The binder covers a surface of helices and loops on a glycoside hydrolase family 19 catalytic domain-containing protein, where positively charged side chains lie among small nonpolar patches.

Target sequence: MPITEQQLLQILPNARPVAGIFVPALNRAMLRWKIDSRLRIAAFRAQVGHESGQLRNLVESLNYRADRIRQVGQASPAGSRWRSLVPRADELGGKPERLGNAVYGGRMGNGPESSGDGWRFRGRGLIQLTGRDNYRAAGQALGLPLLEQPELLEQPEHAAQSAAWWWSQRGLNELADSGRIQDIGSIINTGKPGRVPHGAAERKALYDLAVKVLS

The starting design is a 71-residue minibinder: DLRTRVKRSVDENGNRIFLIAVLDENGEPILTLRLKQSKKTGEYEYEELNLPGADEQDAKEFAEHYGKIVQ

Structure prediction before any mutation:
């Protein structure tokens, strides 16, 4: 069930600058990964729209000011990674590459902070695929050299394909069939169902609108 | 300097739920958590939604830290 640009913009009006590129890319990705019913399409578009700032945010920024790094670190418990960044806030503030390496180093299959992997494999695409292990898996599934060229996920075609693939791998089509929109958002945010996702009210409102537009 | 806001509820299984927001001086969230305190064990289970790089050990420490605050 292909979606028109008009239907996209009724759901995600702020996607207008990129809608012409993303409509065909999303239609191809949804077809390939069987996001092909009204409820599945509505759920996918709502969640992806929320995660990507209505398709406009494809790359994690990590451009934190030093005072924000301090605030987040101070709100974090002792011994946590973000707490440990507080003494480094002036070093890392306004230095998104350095911050990315500091927060993602040694996690999700990344090498240590000194490797540069944290910045290299930062969040990309419509669902913010993050980490060397996840880039490897997406590359294998999509036939793309994502470990060598991670920036390919910034292209709309690949952003759409990786989001739909990730969606499929998590069984989210089946949750969409059951109307379990909060569980979908929970899995996107935390890897587990049964939690309240960030922006739950916005995700629900987008979903309800999408169901209406696609009827 | 940071303000903590807590909303309390109970889930369908009787576990206590704490929705926690840490806010900056403008009232904007820096960090949000959802904690579930098991009715059976009293232990806190957490939900981490928007903190880059946090792992499972960090999440356990968040739950313990904020669990003390909501008691």
């Amino acid at each position: 069930m292909p979606i028109t640009e008009q239907q996209l913009l009724q759901i995600l009006p702020n996607a207008r600058p990129v809608a012409g590129i993303f409509v065909p890319a999303l239609n191809r990705a949804m077809l390939r990964w069987k996001i092909d019913s009204r409820l599945r399409i509505a759920a996918f578009r709502a969640q992806v729209g929320h995660e990507s700032g209505q398709l406009r945010n494809l790359v994690e920024s990590l451009n934190y000011r030093a005072d924000r790094i301090r605030q987040v670190g101070q709100a974090s418990p002792a011994g946590s990674r973000w707490r440990s960044l507080v003494p480094r806030a002036d070093e890392l503030g306004g230095k998104p590459e350095r911050l990315g390496n500091a927060v993602y180093g040694g996690r999700m299959g990344n090498g240590p902070e000194s490797s540069g992997d944290g910045w290299r494999f930062r969040g990309r695409g419509l669902i913010q695929l993050t980490g060397r292990d996840n880039y490897r898996a997406a590359g294998q599934a999509l036939g793309l050299p994502l470990l060598e060229q991670p920036e390919l996920l910034e292209q709309p075609e690949h952003a759409a394909q990786s989001a739909a693939w990730w969606w499929s791998q998590r069984g989210l089509n089946e949750l969409a069939d059951s109307g379990r929109i909060q569980d979908i958002g929970s899995i996107i945010n935390t890897g587990k169902p049964g939690r309240v996702p960030h922006g739950a009210a916005e995700r629900k409102a987008l979903y309800d609108l999408a169901v209406k537009v696609l009827s | 300097d940071l303000r903590t806001r807590v909303k309390r509820s109970v889930d369908e299984n009787g576990n206590r739920i704490f929705l926690i927001a840490v806010l900056d001086e403008n009232g904007e969230p820096i960090l949000t958590l959802r904690l579930k305190q098991s009715k059976k064990t009293g232990e806190y289970e957490y939900e981490e939604l928007n903190l880059p790089g946090a792992d499972e050990q960090d999440a356990k420490e968040f739950a313990e830290h904020y669990g003390k605050i909501v008691q």

The binder's third strand lies against the target's helix at Q71 and V72, and its fourth strand meets the target loop bearing R195 and V196. Its helix reaches target S76, P77 and R107. All structures and binding effects here are computed, not measured. Each candidate is made from, and compared with, the best design so far, called the reference.

Problem: Does D58Q make the binder stick better to the target?

Solution: No, predicted binding gets worse. In the binder's helix, D58 forms a salt bridge with target R107, whereas glutamine only grazes target R81 and R107. A neutral amide probably cannot replace the attraction between opposite charges.

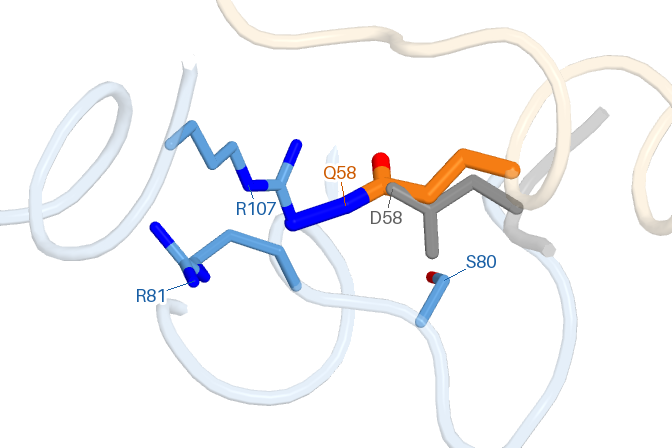
D58Q beside target S80, R81 and R107, with the old side chain gray, the new one orange and target residues blue. These views use one predicted model apiece and draw its polar contacts as dashes; the text follows the consensus of the predictions, so the two can differ.

Problem: True or false: with F62T, the binder no longer binds as well as the reference.

Solution: True, it is predicted to bind less well. The ring of F62, in the binder's helix, rests against target S76 and P77. Threonine hardly reaches P77 and seems too small to cover this loop.

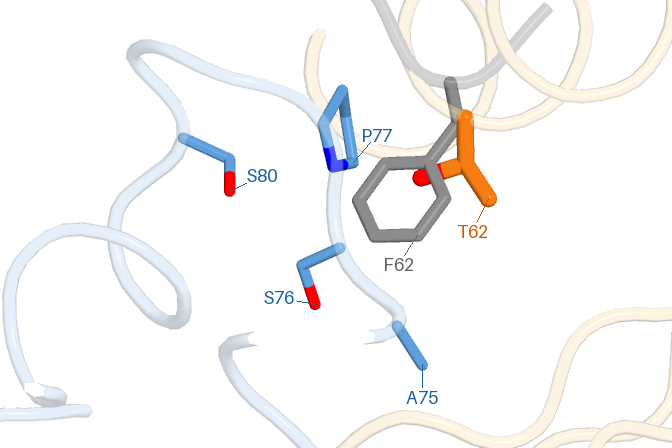
F62T beside target A75, S76, P77 and S80.

Problem: If the reference acquires V22P, which way would binding move?

Solution: Probably nowhere; the prediction stays flat. Proline keeps valine's contact between the binder's second strand and target A75. Binder D24 loses its salt bridge to target R68, but the backbone of binder I30 gains a hydrogen bond to that arginine, which may compensate.

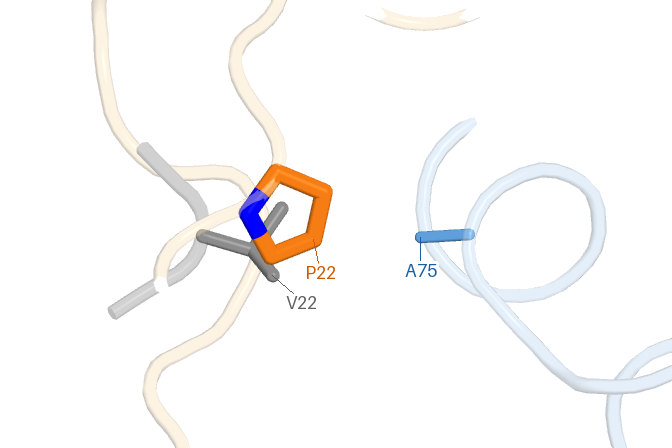
V22P beside target A75.

Problem: Do P52V and F62H together improve binding?

Solution: No, computed binding stays roughly where it was. In a binder loop, valine trades proline's packing against target L62, W82 and Y104 for target Y64, while keeping the backbone hydrogen bond to W82. Histidine still covers target S76 and P77 and adds a hydrogen bond to S76. The starting design remains the reference.

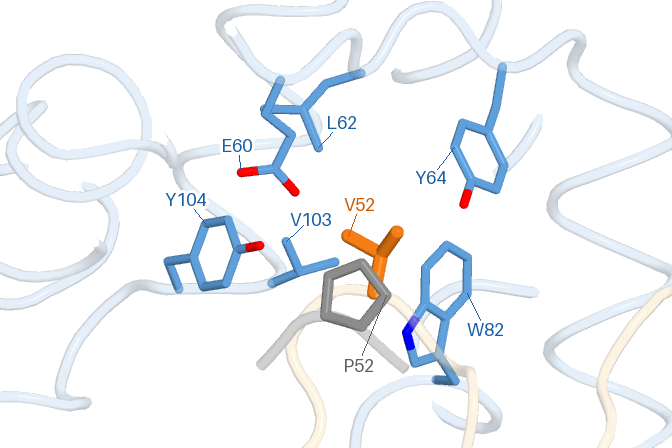
P52V among target L62, Y64, W82 and Y104.

Problem: True or false: E48S weakens the binder's hold on the target.

Solution: False; predicted binding is far better. On the fourth strand, glutamate only brushes target N189, while serine fits against target P197 and H198. Nearby, binder Y46 gains a hydrogen bond to target R195 and binder N50 meets H198, although binder E45 loses its salt bridge to R195. A small, neutral side chain may let the strand settle closer to this loop. E48S is carried forward.

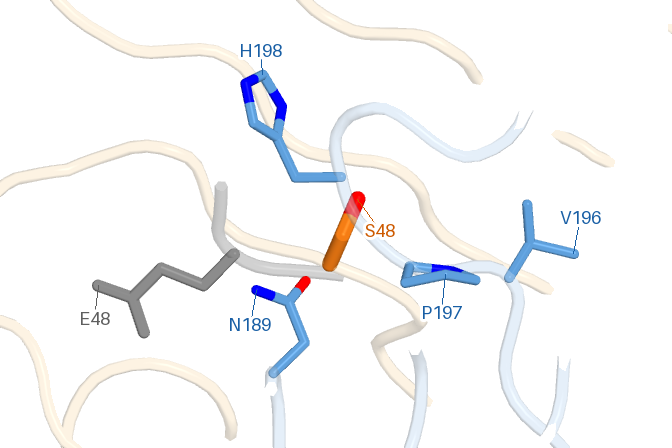
E48S near target N189, P197 and H198, with the earlier binder laid onto the new pose.

Problem: Suppose the reference takes on L2S, S48F, G53W and Y66V. Where would binding go?

Solution: Far downward, by prediction. In the reference, binder L2 touches target Q71, binder S48 meets target P197 and H198, and binder Y66 hydrogen-bonds to the backbone of target A75. Bulky rings at binder positions 48 and 53 could crowd the interface, but the candidate cannot be placed reliably, so its contacts are unknown.

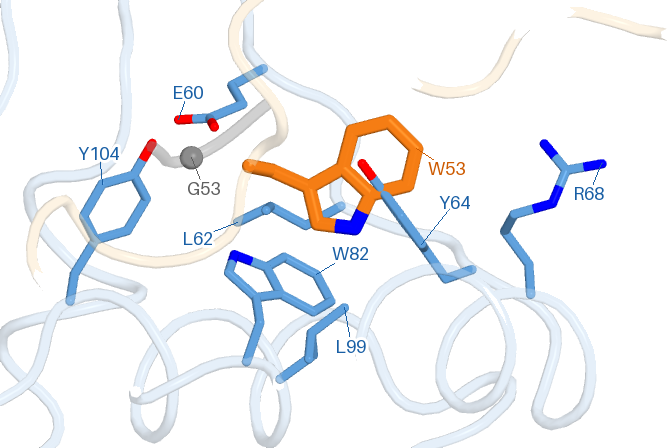
G53W near target Y64, W82 and Y104, with the candidate laid onto the reference's pose.

Problem: Does the binder stick better with E25N, Y46F, E56N and D58L?

Solution: No, modelled binding is far worse. E25N loses a hydrogen bond to target Q71, and Y46F loses contact with target T190 and R195. In the binder's helix, E56N reduces a salt bridge with R195 to a hydrogen bond, and D58L gives up the bridge to target R107. Lost charge pairing plausibly contributes, though no single mutation can be blamed.

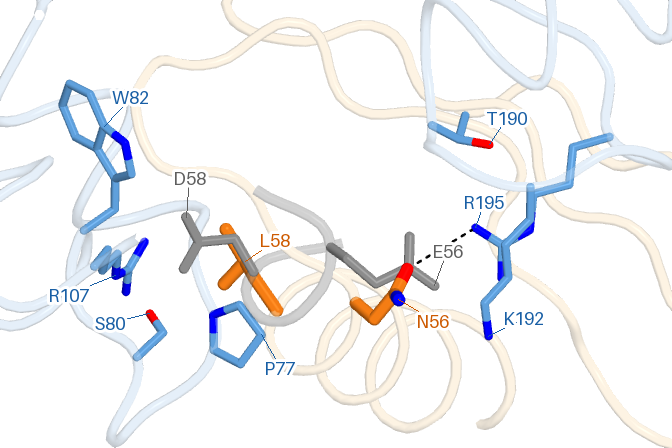
E56N and D58L with target S80, W82, R107 and R195.

Problem: True or false: with I30S, Y46W, L51Y and G53Y, the binder falls behind the reference.

Solution: True, predicted binding is much poorer. The mutations replace binder I30 and L51, both nonpolar partners of target V72, and add bulk at binder positions 46 and 53. No trustworthy arrangement of the complex emerges, so lost packing and a crowded loop are only possible explanations.

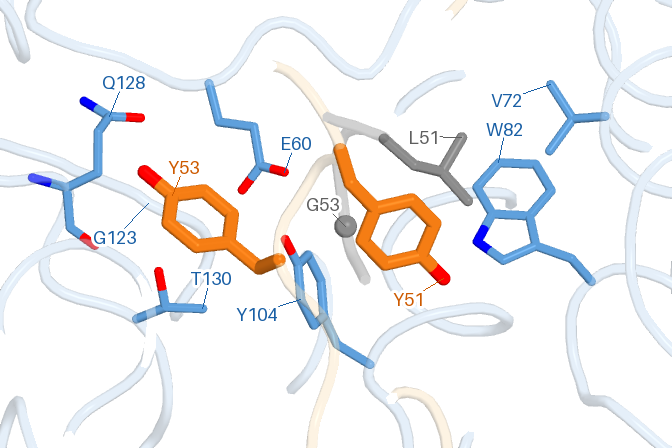
G53Y and L51Y near target V72, W82 and Y104, with the candidate laid onto the reference's pose.

Problem: In which direction would F62Y move binding?

Solution: Most likely neither; the computed outcome is level. Tyrosine keeps the ring against target S76 and P77 and adds a hydrogen bond to S76. That bond may merely replace one with water. The mutation is not kept.

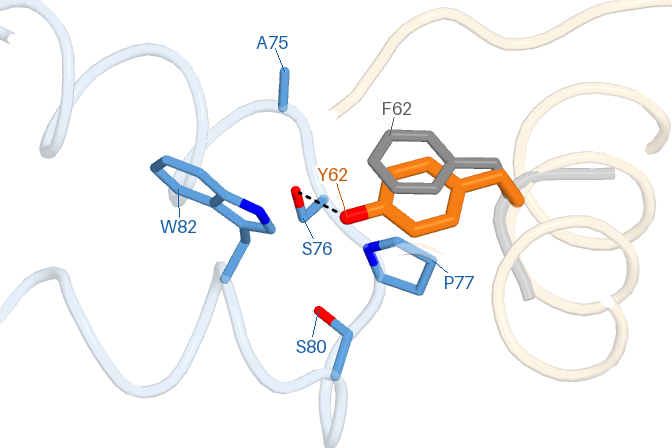
F62Y beside target S76, P77 and W82.

Problem: Does pairing A59R with F62Y help the binder stick?

Solution: No, predicted binding hardly changes. Alanine in the binder's helix has no lasting target contact, and the longer arginine only skims target N189 and T190. Tyrosine again bonds to target S76. The reference stands.

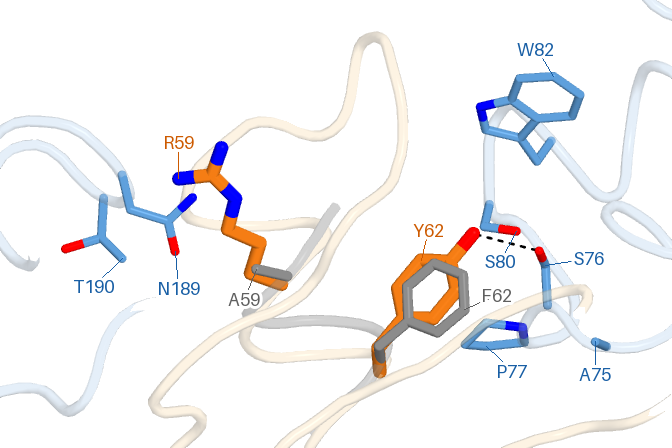
F62Y and A59R with target S76, P77, N189 and T190.

Problem: True or false: Y46A with F62Y leaves the binder binding less well.

Solution: False; it is now predicted to bind better. Alanine gives up the fourth-strand tyrosine's contacts with target T190 and R195, but binder E45 regains its salt bridge to R195, and binder P52 again rests against target L62 and W82. Since F62Y alone is neutral, Y46A appears to make the difference, at least in this pairing, perhaps by letting the interface resettle. Both mutations are carried forward.

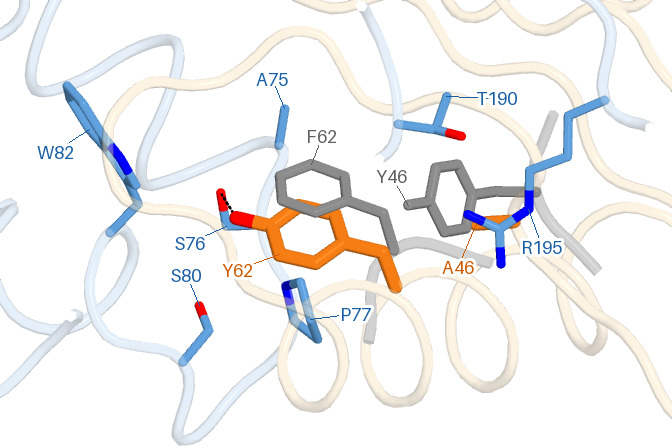
F62Y and Y46A with target S76, P77, T190 and R195.

Problem: If this reference acquires Y62H, which way would binding move?

Solution: Downward, the prediction says. Histidine keeps contact with target P77 but loses both the packing and the hydrogen bond at target S76. It is tolerated earlier alongside P52V, where it does reach S76, so the smaller ring's fit may depend on its surroundings.

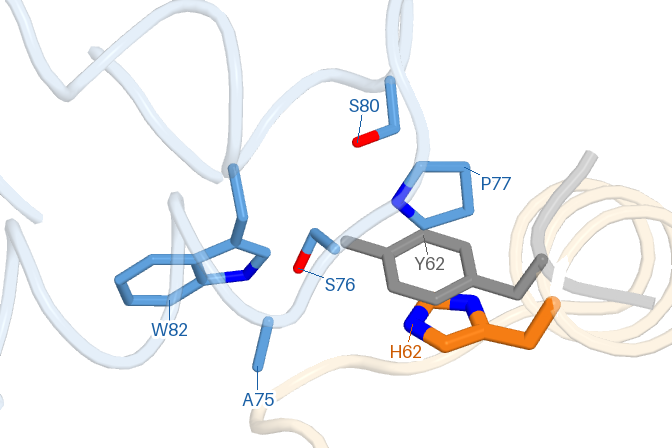
Y62H beside target A75, S76 and P77.

Problem: Do I30V, E47Q, Y62F and H65Y strengthen binding?

Solution: No, it is expected to stay about the same. Valine still meets target R68 and Q71 and adds V72, glutamine stays against target R195, and both new rings lie on target P77. The hydrogen bond to target S76 goes, but these conservative changes largely preserve the local packing.

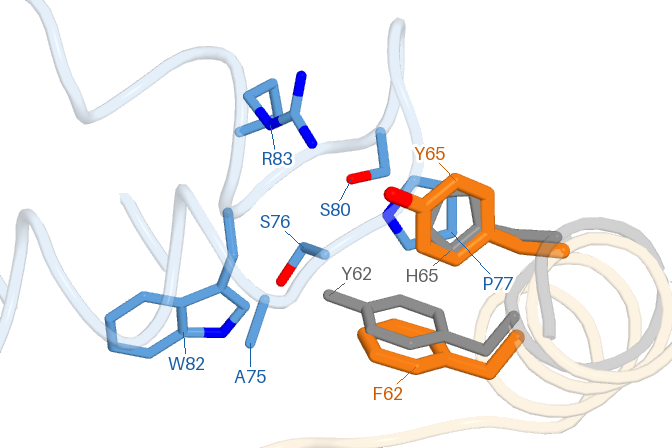
Y62F and H65Y beside target S76, P77 and W82.

Problem: True or false: with Y66F, the binder no longer matches the reference.

Solution: False; it is modelled to bind about as well. Removing the hydroxyl from this helix residue removes its hydrogen bond to the backbone of target A75, leaving only a glancing contact. That bond appears dispensable.

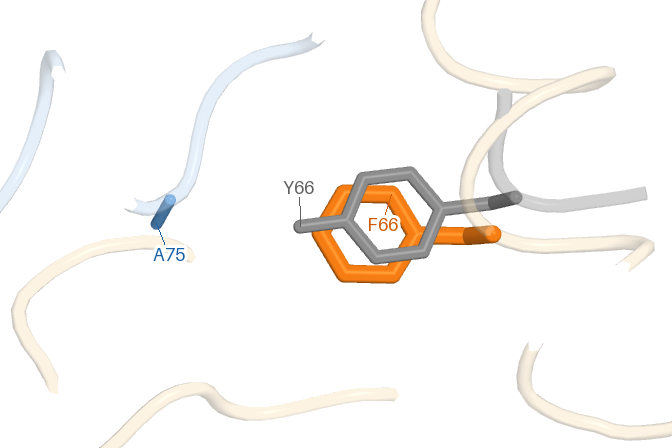
Y66F beside target A75.

Problem: Where would H65W take binding?

Solution: Probably nowhere; predicted binding holds steady. Tryptophan keeps the contact between the binder's helix and target P77 and extends it to target A78. Extra ring surface seems to add little here, and the reference is unchanged.

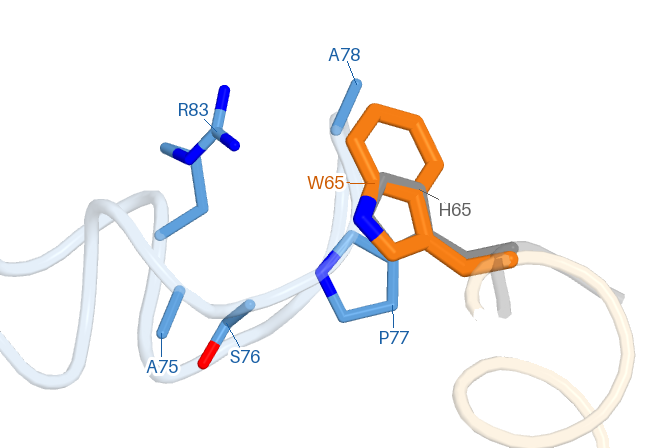
H65W beside target P77, A78 and R83.

Problem: Does the binder hold on better with E47L, A59L, Y62F and H65Y?

Solution: No, computed binding gets worse. Binder L47 exchanges packing against target R195 for a backbone hydrogen bond with target V196, binder L59 scarcely reaches R195, and binder S48 loses target H198. The same two ring mutations appear in an earlier neutral candidate, so suspicion falls on the leucines, which may suit this charged region poorly. Neither is tested alone.

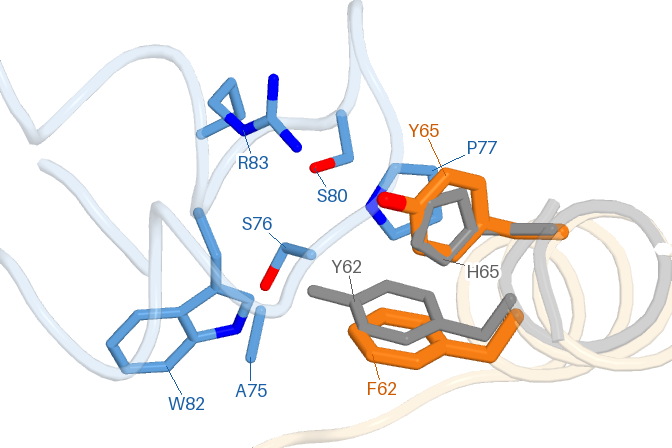
Y62F and H65Y with target A75, S76, P77 and R83.

Problem: True or false: E47N with N50D weakens binding.

Solution: False; the prediction is about level. Binder N47 sits only loosely along the target's R195 loop, while binder D50 makes firmer contact with target H198. Binder S48 shifts to hydrogen bonds with target N189 and H198. Gains and losses may cancel, and neither mutation is kept.

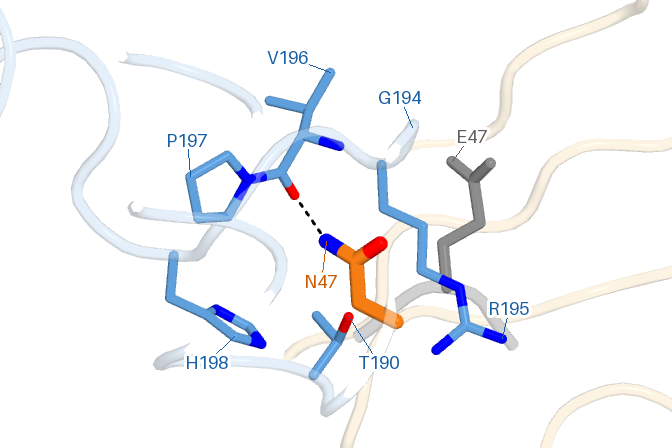
E47N beside target T190, R195, V196 and H198.

Problem: If the reference acquires I30V, K39A, E47Q and A59R, which way would binding move?

Solution: Upward, according to the prediction. Binder V30 covers target Q71 and V72, where isoleucine meets R68 and Q71, and binder Q47 stays against target R195. Binder R59 now leans on target T190, despite the like charge of R195 nearby. Binder position 39 has no lasting contact either way. The contacts do not clearly explain the gain, and no mutation is isolated. All four are carried forward.

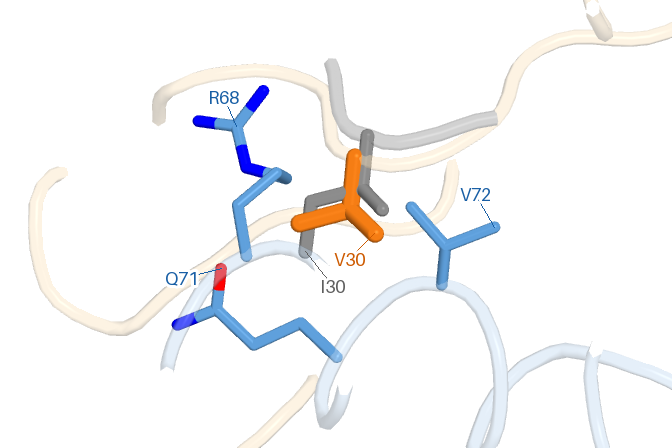
I30V beside target R68, Q71 and V72.

This last candidate ranks best overall, with a confidently modelled interface and predicted binding far better than the starting design's. It carries I30V, K39A, Y46A, E47Q, E48S, A59R and F62Y.

Final sequence: DLRTRVKRSVDENGNRIFLIAVLDENGEPVLTLRLKQSAKTGEYEAQSLNLPGADEQDRKEYAEHYGKIVQ

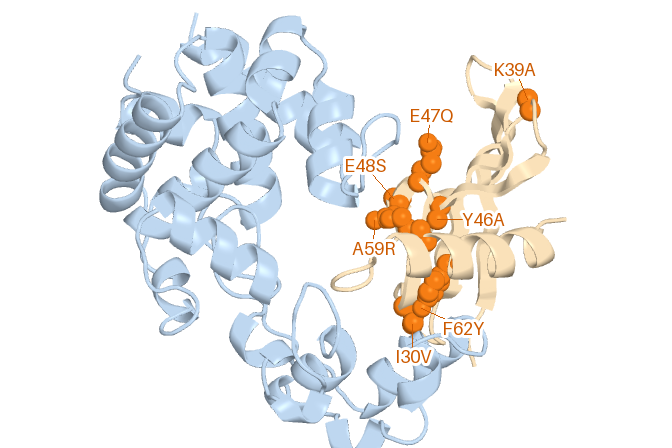
The whole final complex, with the target pale blue, the binder pale orange and side chains that differ from the start as orange spheres.

The predictions favor a binder that meets this target's positive charges with acidic side chains: binder D55 and D58 at target R107, binder E45 at target R195, and binder E56 at target K192 and R195. Of these, only D58 is tested alone. Beside target H198, however, they strongly prefer a small, neutral serine to glutamate at binder position 48. Alanine is favored at binder position 46, at least alongside Y62.

Over target S76 and P77, they favor phenylalanine or tyrosine at binder position 62, while positions 65 and 66 accept other aromatic rings. Nonpolar binder residues at 22, 30, 51 and 52 cover target V72, A75 and W82. The predictions argue against neutralizing binder D58 or shrinking position 62. Less certainly, because the mutations come in groups, they also disfavor leucines at binder positions 47 and 59 and bulky rings at 48, 51 and 53.